# Shaping a minibinder for a host attachment protein

The target is a host attachment protein from Pseudomonadota, possibly a single domain of it.

Target sequence: MLSSKTLILITDSKVAKFYSSKGSHVQDLLKSIAAEKWWKMLIQKGRDNFFHKMGVSSHFFDPHHEAKENERRSFSLEIKYTLKNVLKSYPADCIVIFSEPKMLGELRKNLASEFKALIHKEINKDLTHCTLQEISGYLRNV

Starting 64-residue minibinder: SEERIKEAKKILRKILRENGGELTKEELFELYKEKVGPEEMARFIEEGFIQMIPIAILEVMDEN

The site on the target includes a hydrophobic helical face (W38, W39, L42, I43), a mostly loop-borne patch (F50, F51, M54, V56), and a more polar helical stretch from N70 to K84. Binder helices 2, 3 and 4 lie against it. All structures and outcomes here come from computational prediction and scoring of the interface, not from measurement.

Each candidate is made from the best design so far and compared with it. Its substitutions carry forward only if it improves on that design.

## K25H and E30V

In binder helix 2, K25 rests against target W38, while E30 grazes target L42. What happens with histidine and valine in their places?

Prediction: The pair is expected to diminish binding, and no reliable pose emerges. Histidine may lack the reach of lysine, though either substitution could be responsible.

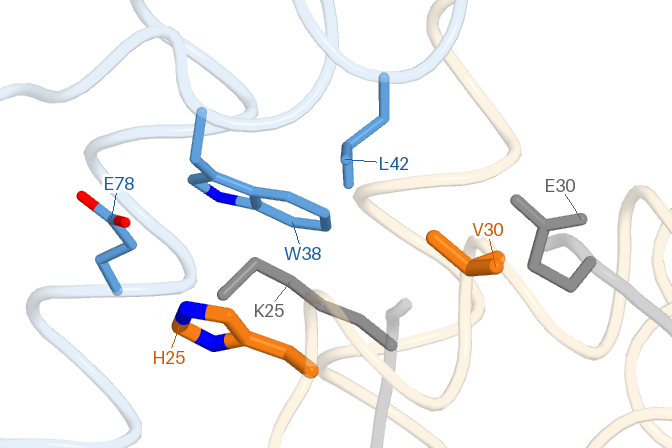
K25H and E30V near target W38, L42 and E78, with old side chains gray, new ones orange and target residues blue. The close-ups each come from a single predicted structure, whose polar contacts are dashed; the description keeps to bonds found in a majority of the models.

## G37R and E59G

Binder G37 lies in a loop without lasting target contact, and E59 in helix 4 forms a salt bridge with target R73. How does the design fare when one glycine goes and another arrives?

Prediction: Binding is predicted to diminish, with the binder's placement uncertain. Glycine at 59 cannot make the salt bridge and may also loosen the helix.

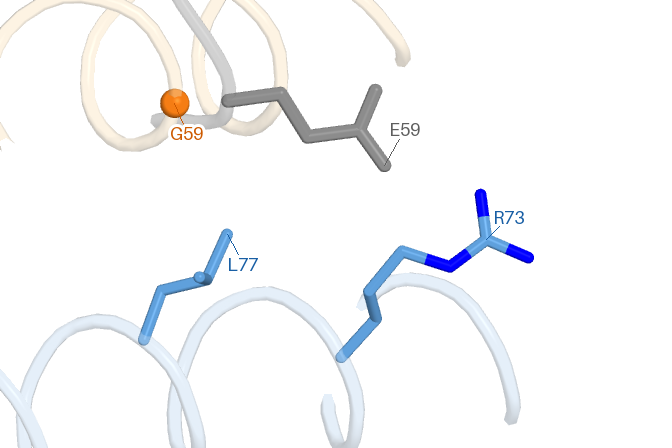
E59G beside target R73 and L77.

## Q51F and P54T

On binder helix 4, Q51 touches target W39, and P54 meets both target tryptophans, W38 and W39. Do phenylalanine and threonine suit this surface?

Prediction: Together they diminish modelled binding. There is no trustworthy pose to explain why, although a rigid ring at 51 could be hard to accommodate.

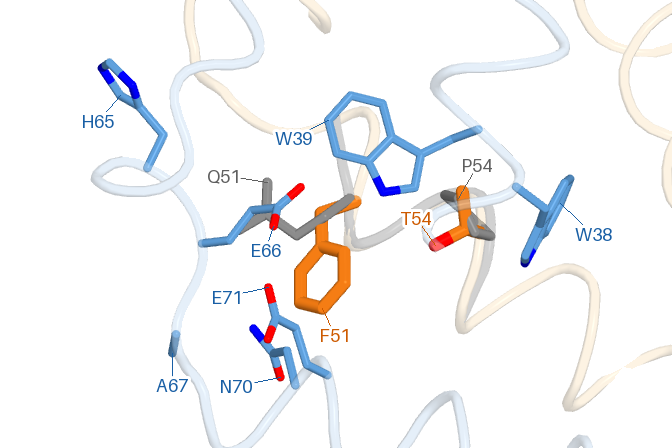
Q51F and P54T with target W38, W39, E66, N70 and E71.

## F29L and L58V

Binder F29 in helix 2 covers target W38, W39, L42 and I43, while L58 in helix 4 sits against target S74, L77 and E78. What do smaller hydrophobic side chains do here?

Prediction: This candidate is predicted to diminish binding, and its pose is unresolved. Shrinking both residues may leave gaps against both target helices.

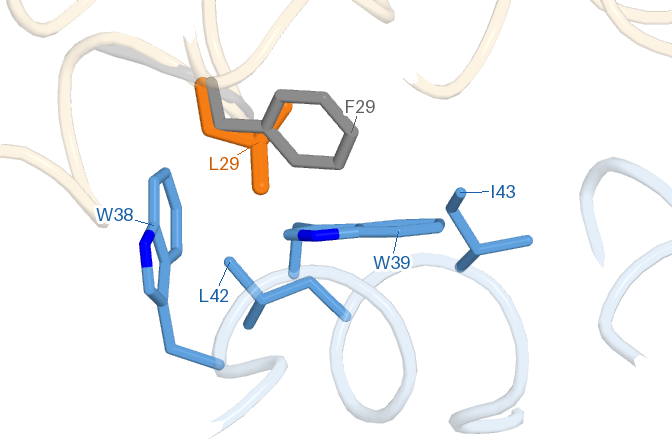
F29L laid onto the earlier design's pose, with target W38, W39, L42 and I43.

## F29V and A42R

Binder F29, on the target's hydrophobic face, now becomes valine. A42 in helix 3, which just brushes target F51 and V56, becomes arginine. Which way does the balance go?

Prediction: Computed binding is essentially unchanged, so neither is kept. V29 touches target W38 and M41, R42 reaches target M54, and binder K25 gains a salt bridge to target E78. These gains may offset the lost aromatic packing.

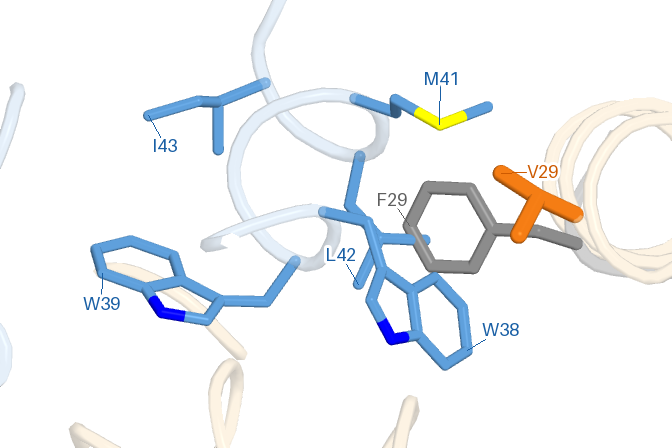
F29V among target W38, W39, M41, L42 and I43.

## E30A and P54A

Binder E30 skims target L42, and binder P54 lies against the target's tryptophan pair. What follows when both become alanine?

Prediction: Predicted binding holds steady, and the starting design stays. A30 makes no lasting contact, while A54 still meets both tryptophans, suggesting that a methyl group is enough there.

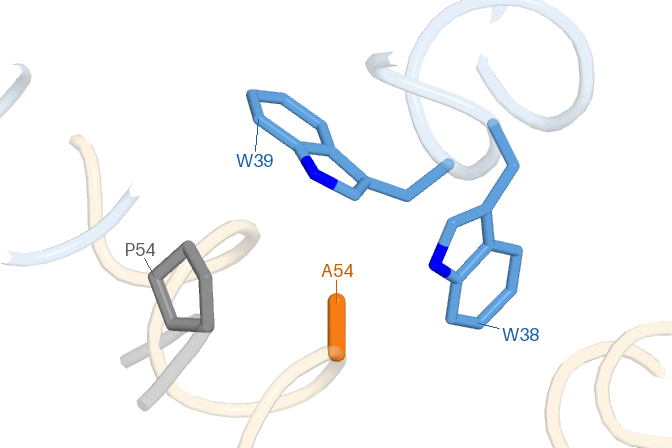
P54A against target W38 and W39.

## Q51M and D62N

Binder Q51 touches target W39. Near the end of helix 4, D62 forms salt bridges with target K80 and K84 but sits close to the like-charged target E114. How do methionine and asparagine compare?

Prediction: The pair is predicted to boost binding greatly, and both carry forward. M51 spreads across target W39, N70 and E71. N62 hydrogen-bonds to the backbone of target L77 and Y81, lies against K80 and Y81, and makes a backbone hydrogen bond with K84. Those bonds, with less repulsion from E114, plausibly outweigh the lost salt bridges, though this candidate cannot separate the two substitutions.

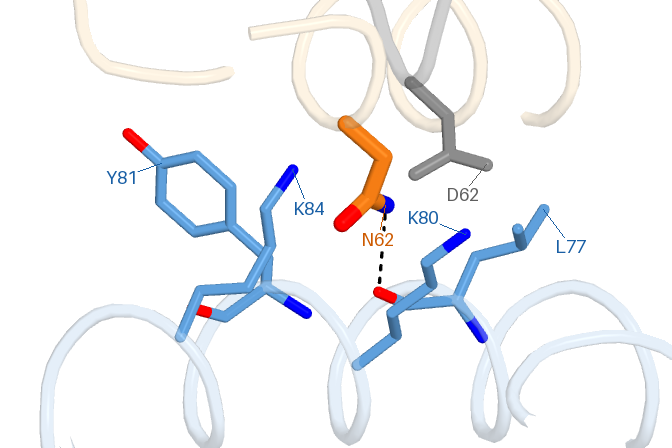
D62N with target L77, K80, Y81 and K84.

## L58V and N62P

Binder L58 now contacts target W38 as well as S74, L77 and E78, and binder N62 hydrogen-bonds to the target backbone. What do valine and proline bring to helix 4?

Prediction: Expected binding diminishes sharply, with no dependable pose. Proline lacks both the side-chain amide and the backbone NH of asparagine, and valine is shorter than leucine, so both footholds may suffer.

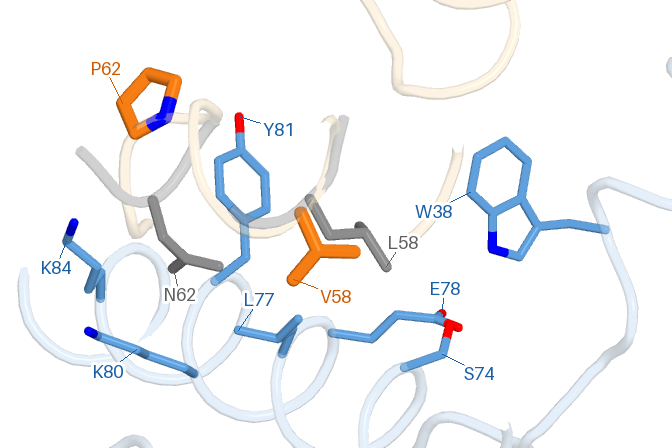
L58V and N62P laid onto the earlier design's pose, with target W38, S74, L77, E78, Y81 and K84.

## I50V, P54A and I57V

Along binder helix 4, I50 touches target I43, P54 meets target W38 and W39, and I57 leans on W38. What is the effect of trimming all three?

Prediction: The trio boosts predicted binding and is retained. V50 reaches target W39 as well as I43, A54 and V57 keep the earlier contacts, and binder I45 picks up target I43. Smaller side chains may let the helices settle more snugly, but no single substitution can take the credit.

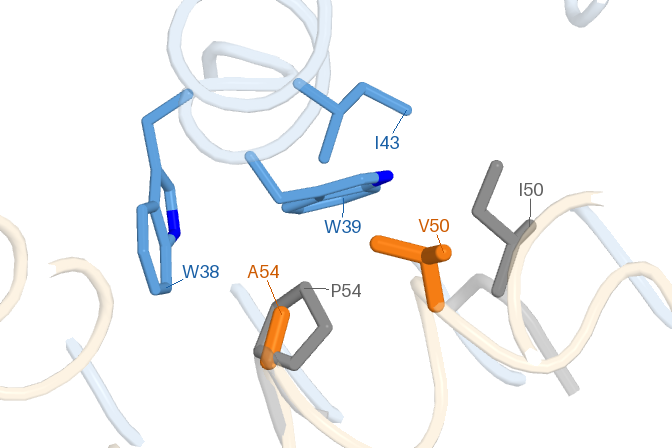
I50V and P54A with target W38, W39 and I43, the old binder laid onto the new pose.

## K25G and E26Y

In the best design so far, K25 of helix 2 lies along target W38 and pairs with target E78, while its neighbour E26 touches target L42. How do glycine and tyrosine fare?

Prediction: They are predicted to diminish binding severely. The binder shifts, G25 hardly reaches W38, and Y26 leans on that ring instead. Binder F29 and I45 both lose target I43. Tyrosine apparently cannot make up for a lysine that supplies both packing and charge.

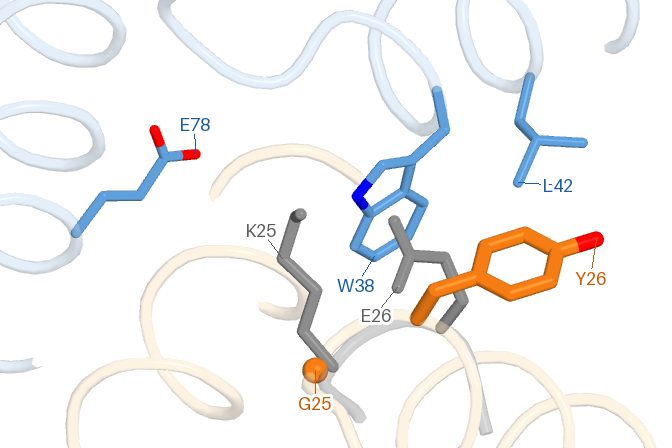
K25G and E26Y near target W38, L42 and E78.

## K33M and A56D

Binder K33 in helix 2 hydrogen-bonds to the backbone of target L42, and A56 in helix 4 has no regular partner on the target. What comes of methionine and aspartate?

Prediction: Modelled binding gets a boost, and both join the best design so far. M33 nestles against target I43, F50 and F51, while D56 makes no steady contact. A flexible nonpolar chain linking the target's helix and loop is the likelier cause, though it is not tested alone.

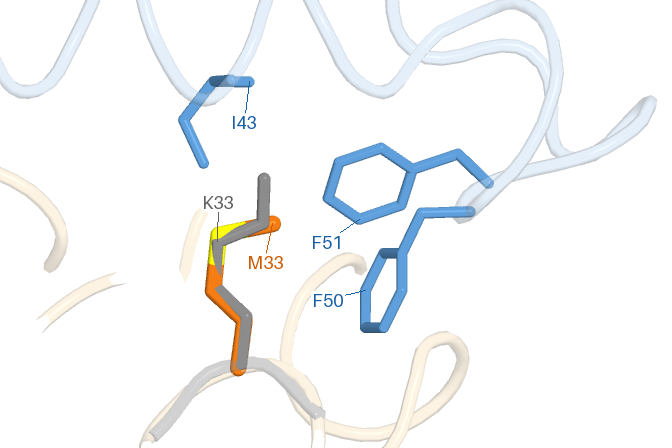
K33M with target I43, F50 and F51, the old binder laid onto the new pose.

## E40K and M51Q

Binder E40 in helix 3 has no lasting target contact, whereas M51 touches target W39, E66, N70 and E71. Does it matter if the first reverses charge and the second returns to glutamine?

Prediction: Binding is computed to stay about level, so E40 and M51 remain. Q51 still touches target W39, E66 and N70. This suggests that D62N supplies most of the earlier gain it shares with Q51M.

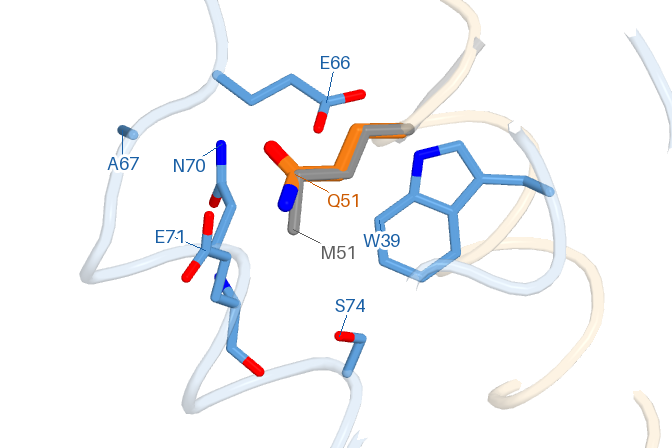
M51Q among target W39, E66, N70 and E71.

## P38R and A54L

Binder P38 in helix 3 sits on target F50 and F51, and A54 in helix 4 faces target W38 and W39. What happens when both grow?

Prediction: Predicted binding is much diminished. R38 contacts target M54 in place of the phenylalanines. L54 keeps both tryptophans, but binder K25 loses its salt bridge, F29 loses target W39, and M33 loses target I43. The added bulk may push helix 2 out of position.

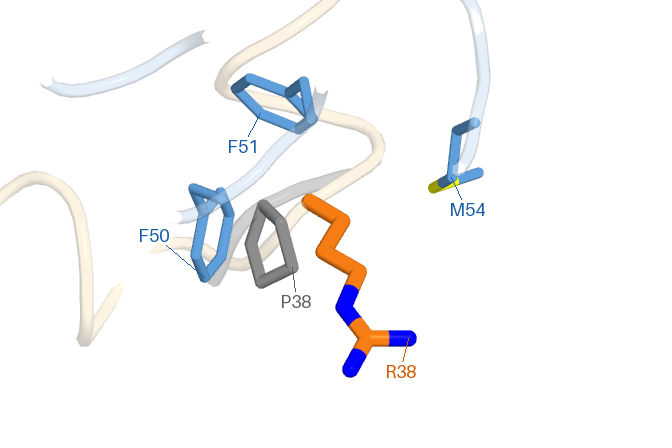
P38R beside target F50, F51 and M54.

## M51D and N62E

Binder M51 spans target W39, E66, N70 and E71, and binder N62 bonds to the backbone of target L77 and Y81. How does the target receive two acidic replacements?

Prediction: The pair is expected to diminish binding strongly. D51 gains a salt bridge to target K37 but lies near target E66. Binder E62 loses the bonds to L77 and Y81 and sits near target E114. Repulsion at both positions probably compounds the lost hydrogen bonds.

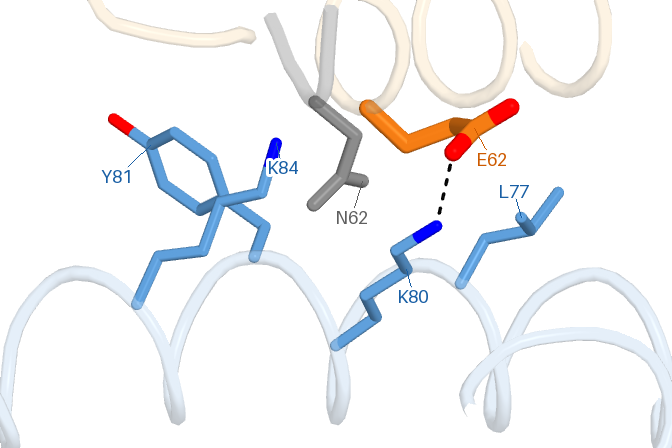
N62E with target L77, K80, Y81 and K84.

## K25N and A42W

Binder K25 engages target W38 and E78, while A42 in helix 3 now rests on target F51. What do a short amide and a large ring do in their places?

Prediction: They greatly diminish computed binding, leaving no clear pose. Asparagine cannot form the salt bridge, and tryptophan may crowd the target loop.

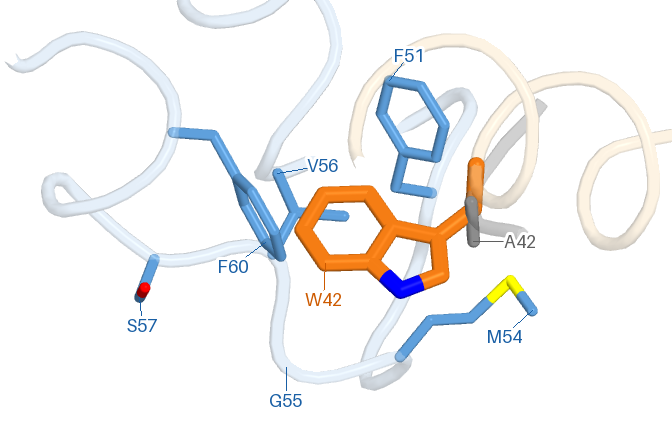
A42W laid onto the earlier design's pose, with target F51, M54, V56 and F60.

## E39T, E46Q and N62D

In binder helix 3, E39 touches target M54 and E46 has no steady contact. Binder N62, bonded to the target backbone, returns to aspartate. What is the net result?

Prediction: Binding is predicted to diminish steeply, and the binder cannot be placed with confidence. That fits a preference for a neutral amide at 62, although the helix 3 substitutions may contribute.

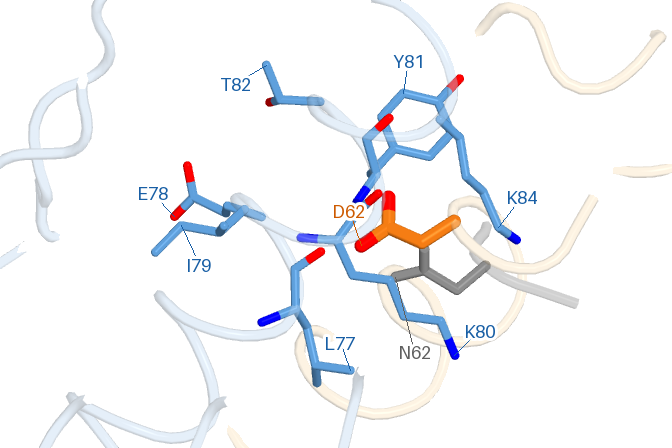
N62D laid onto the earlier design's pose, with target L77, K80, Y81 and K84.

## E39R, M51F and E59R

Binder E39 touches target M54, M51 lies against target W39 and nearby polar residues, and E59 pairs with target R73 while touching L77. How do two charge reversals and an aromatic ring play out?

Prediction: Modelled binding diminishes heavily, without a settled pose. Arginine at 59 would probably repel target R73, and phenylalanine at 51 may again fit poorly.

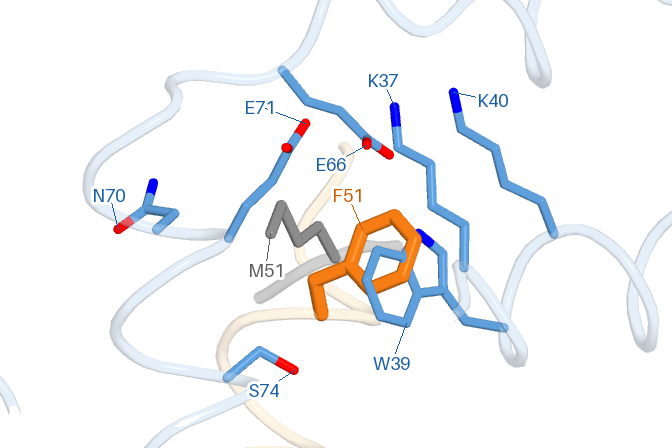
M51F laid onto the earlier design's pose, with target W39, E66, N70 and E71.

## F29L, E34M and M41Q

In binder helix 2, F29 covers target W38, W39, L42 and I43, and E34 grazes target F50. Binder M41 in helix 3 meets target F50 and F51. What does redistributing these hydrophobic groups do?

Prediction: The set is predicted to diminish binding. L29 misses target I43, Q41 keeps only F50, and M34 finds no lasting partner. Binder E47 gains contact with target K40 and I43, but this seems not to repay the thinner hydrophobic packing.

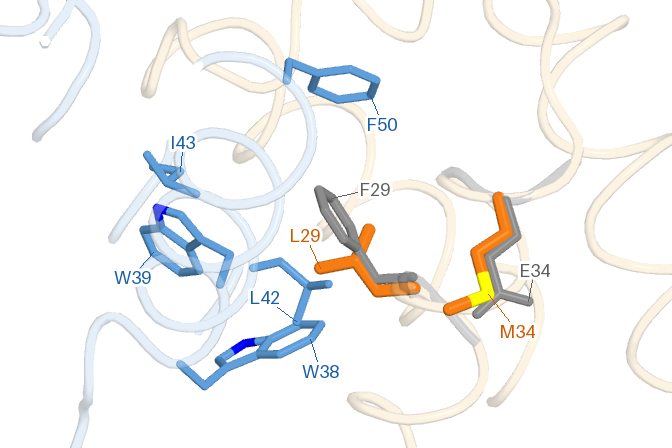
F29L and E34M with target W38, W39, L42, I43 and F50.

## E30T and L58F

Binder E30 in helix 2 now touches target L42 and forms a salt bridge with target K45. L58 in helix 4 fits among target W38, S74, L77 and E78. How do threonine and phenylalanine compare?

Prediction: Expected binding is greatly diminished, and no pose is reliable. Threonine gives up the charge pairing, and phenylalanine may be too large for the space leucine fills.

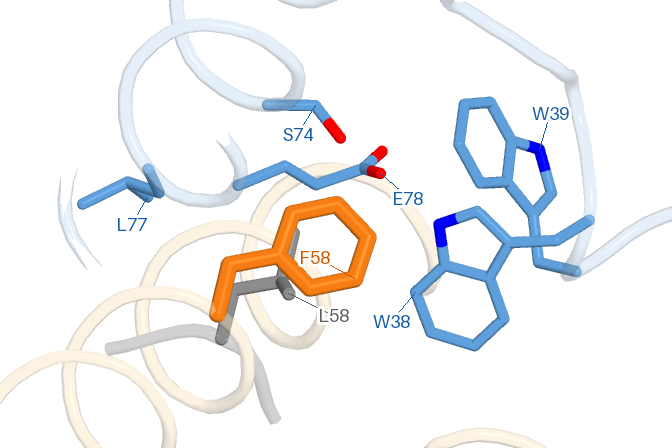
L58F laid onto the earlier design's pose, with target W38, W39, S74, L77 and E78.

## What this target wants from a binder

The best design overall carries K33M, I50V, Q51M, P54A, A56D, I57V and D62N. Together they are predicted to boost binding greatly over the start, with a confidently modelled interface.

Final sequence: SEERIKEAKKILRKILRENGGELTKEELFELYMEKVGPEEMARFIEEGFVMMIAIDVLEVMNEN

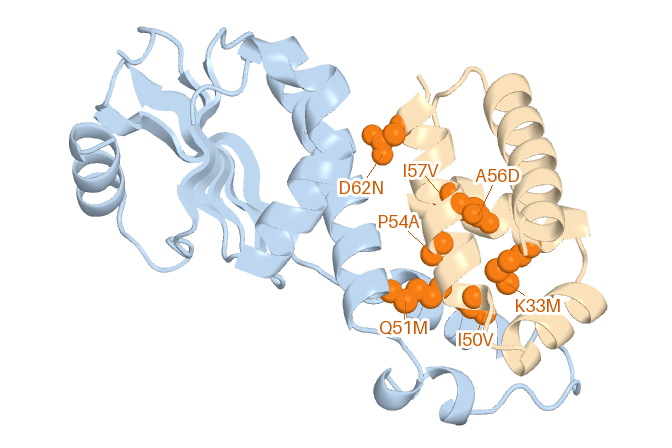
The final complex, with the target pale blue, the binder pale orange and side chains that differ from the start as orange spheres.

The predictions favor continuous hydrophobic cover from the target's W38 and W39 to its F50 and F51. Binder F29, M33, P38, M41 and I45 supply much of it, with compact V50, A54 and V57 facing the tryptophans. Position 51 accepts a flexible, neutral methionine or glutamine.

Along the target's polar helix, they favor leucine at binder position 58 and a neutral, hydrogen-bonding asparagine at 62. Complementary charges complete the interface, with binder K25, E30 and E59 pairing with target E78, K45 and R73, respectively.

The predictions argue against replacing binder K25 or E59, resizing L58, or placing an acid or proline at 62, phenylalanine or aspartate at 51, leucine at 29, or threonine or leucine at 54. Because every candidate combines substitutions, these preferences for individual positions remain inferences.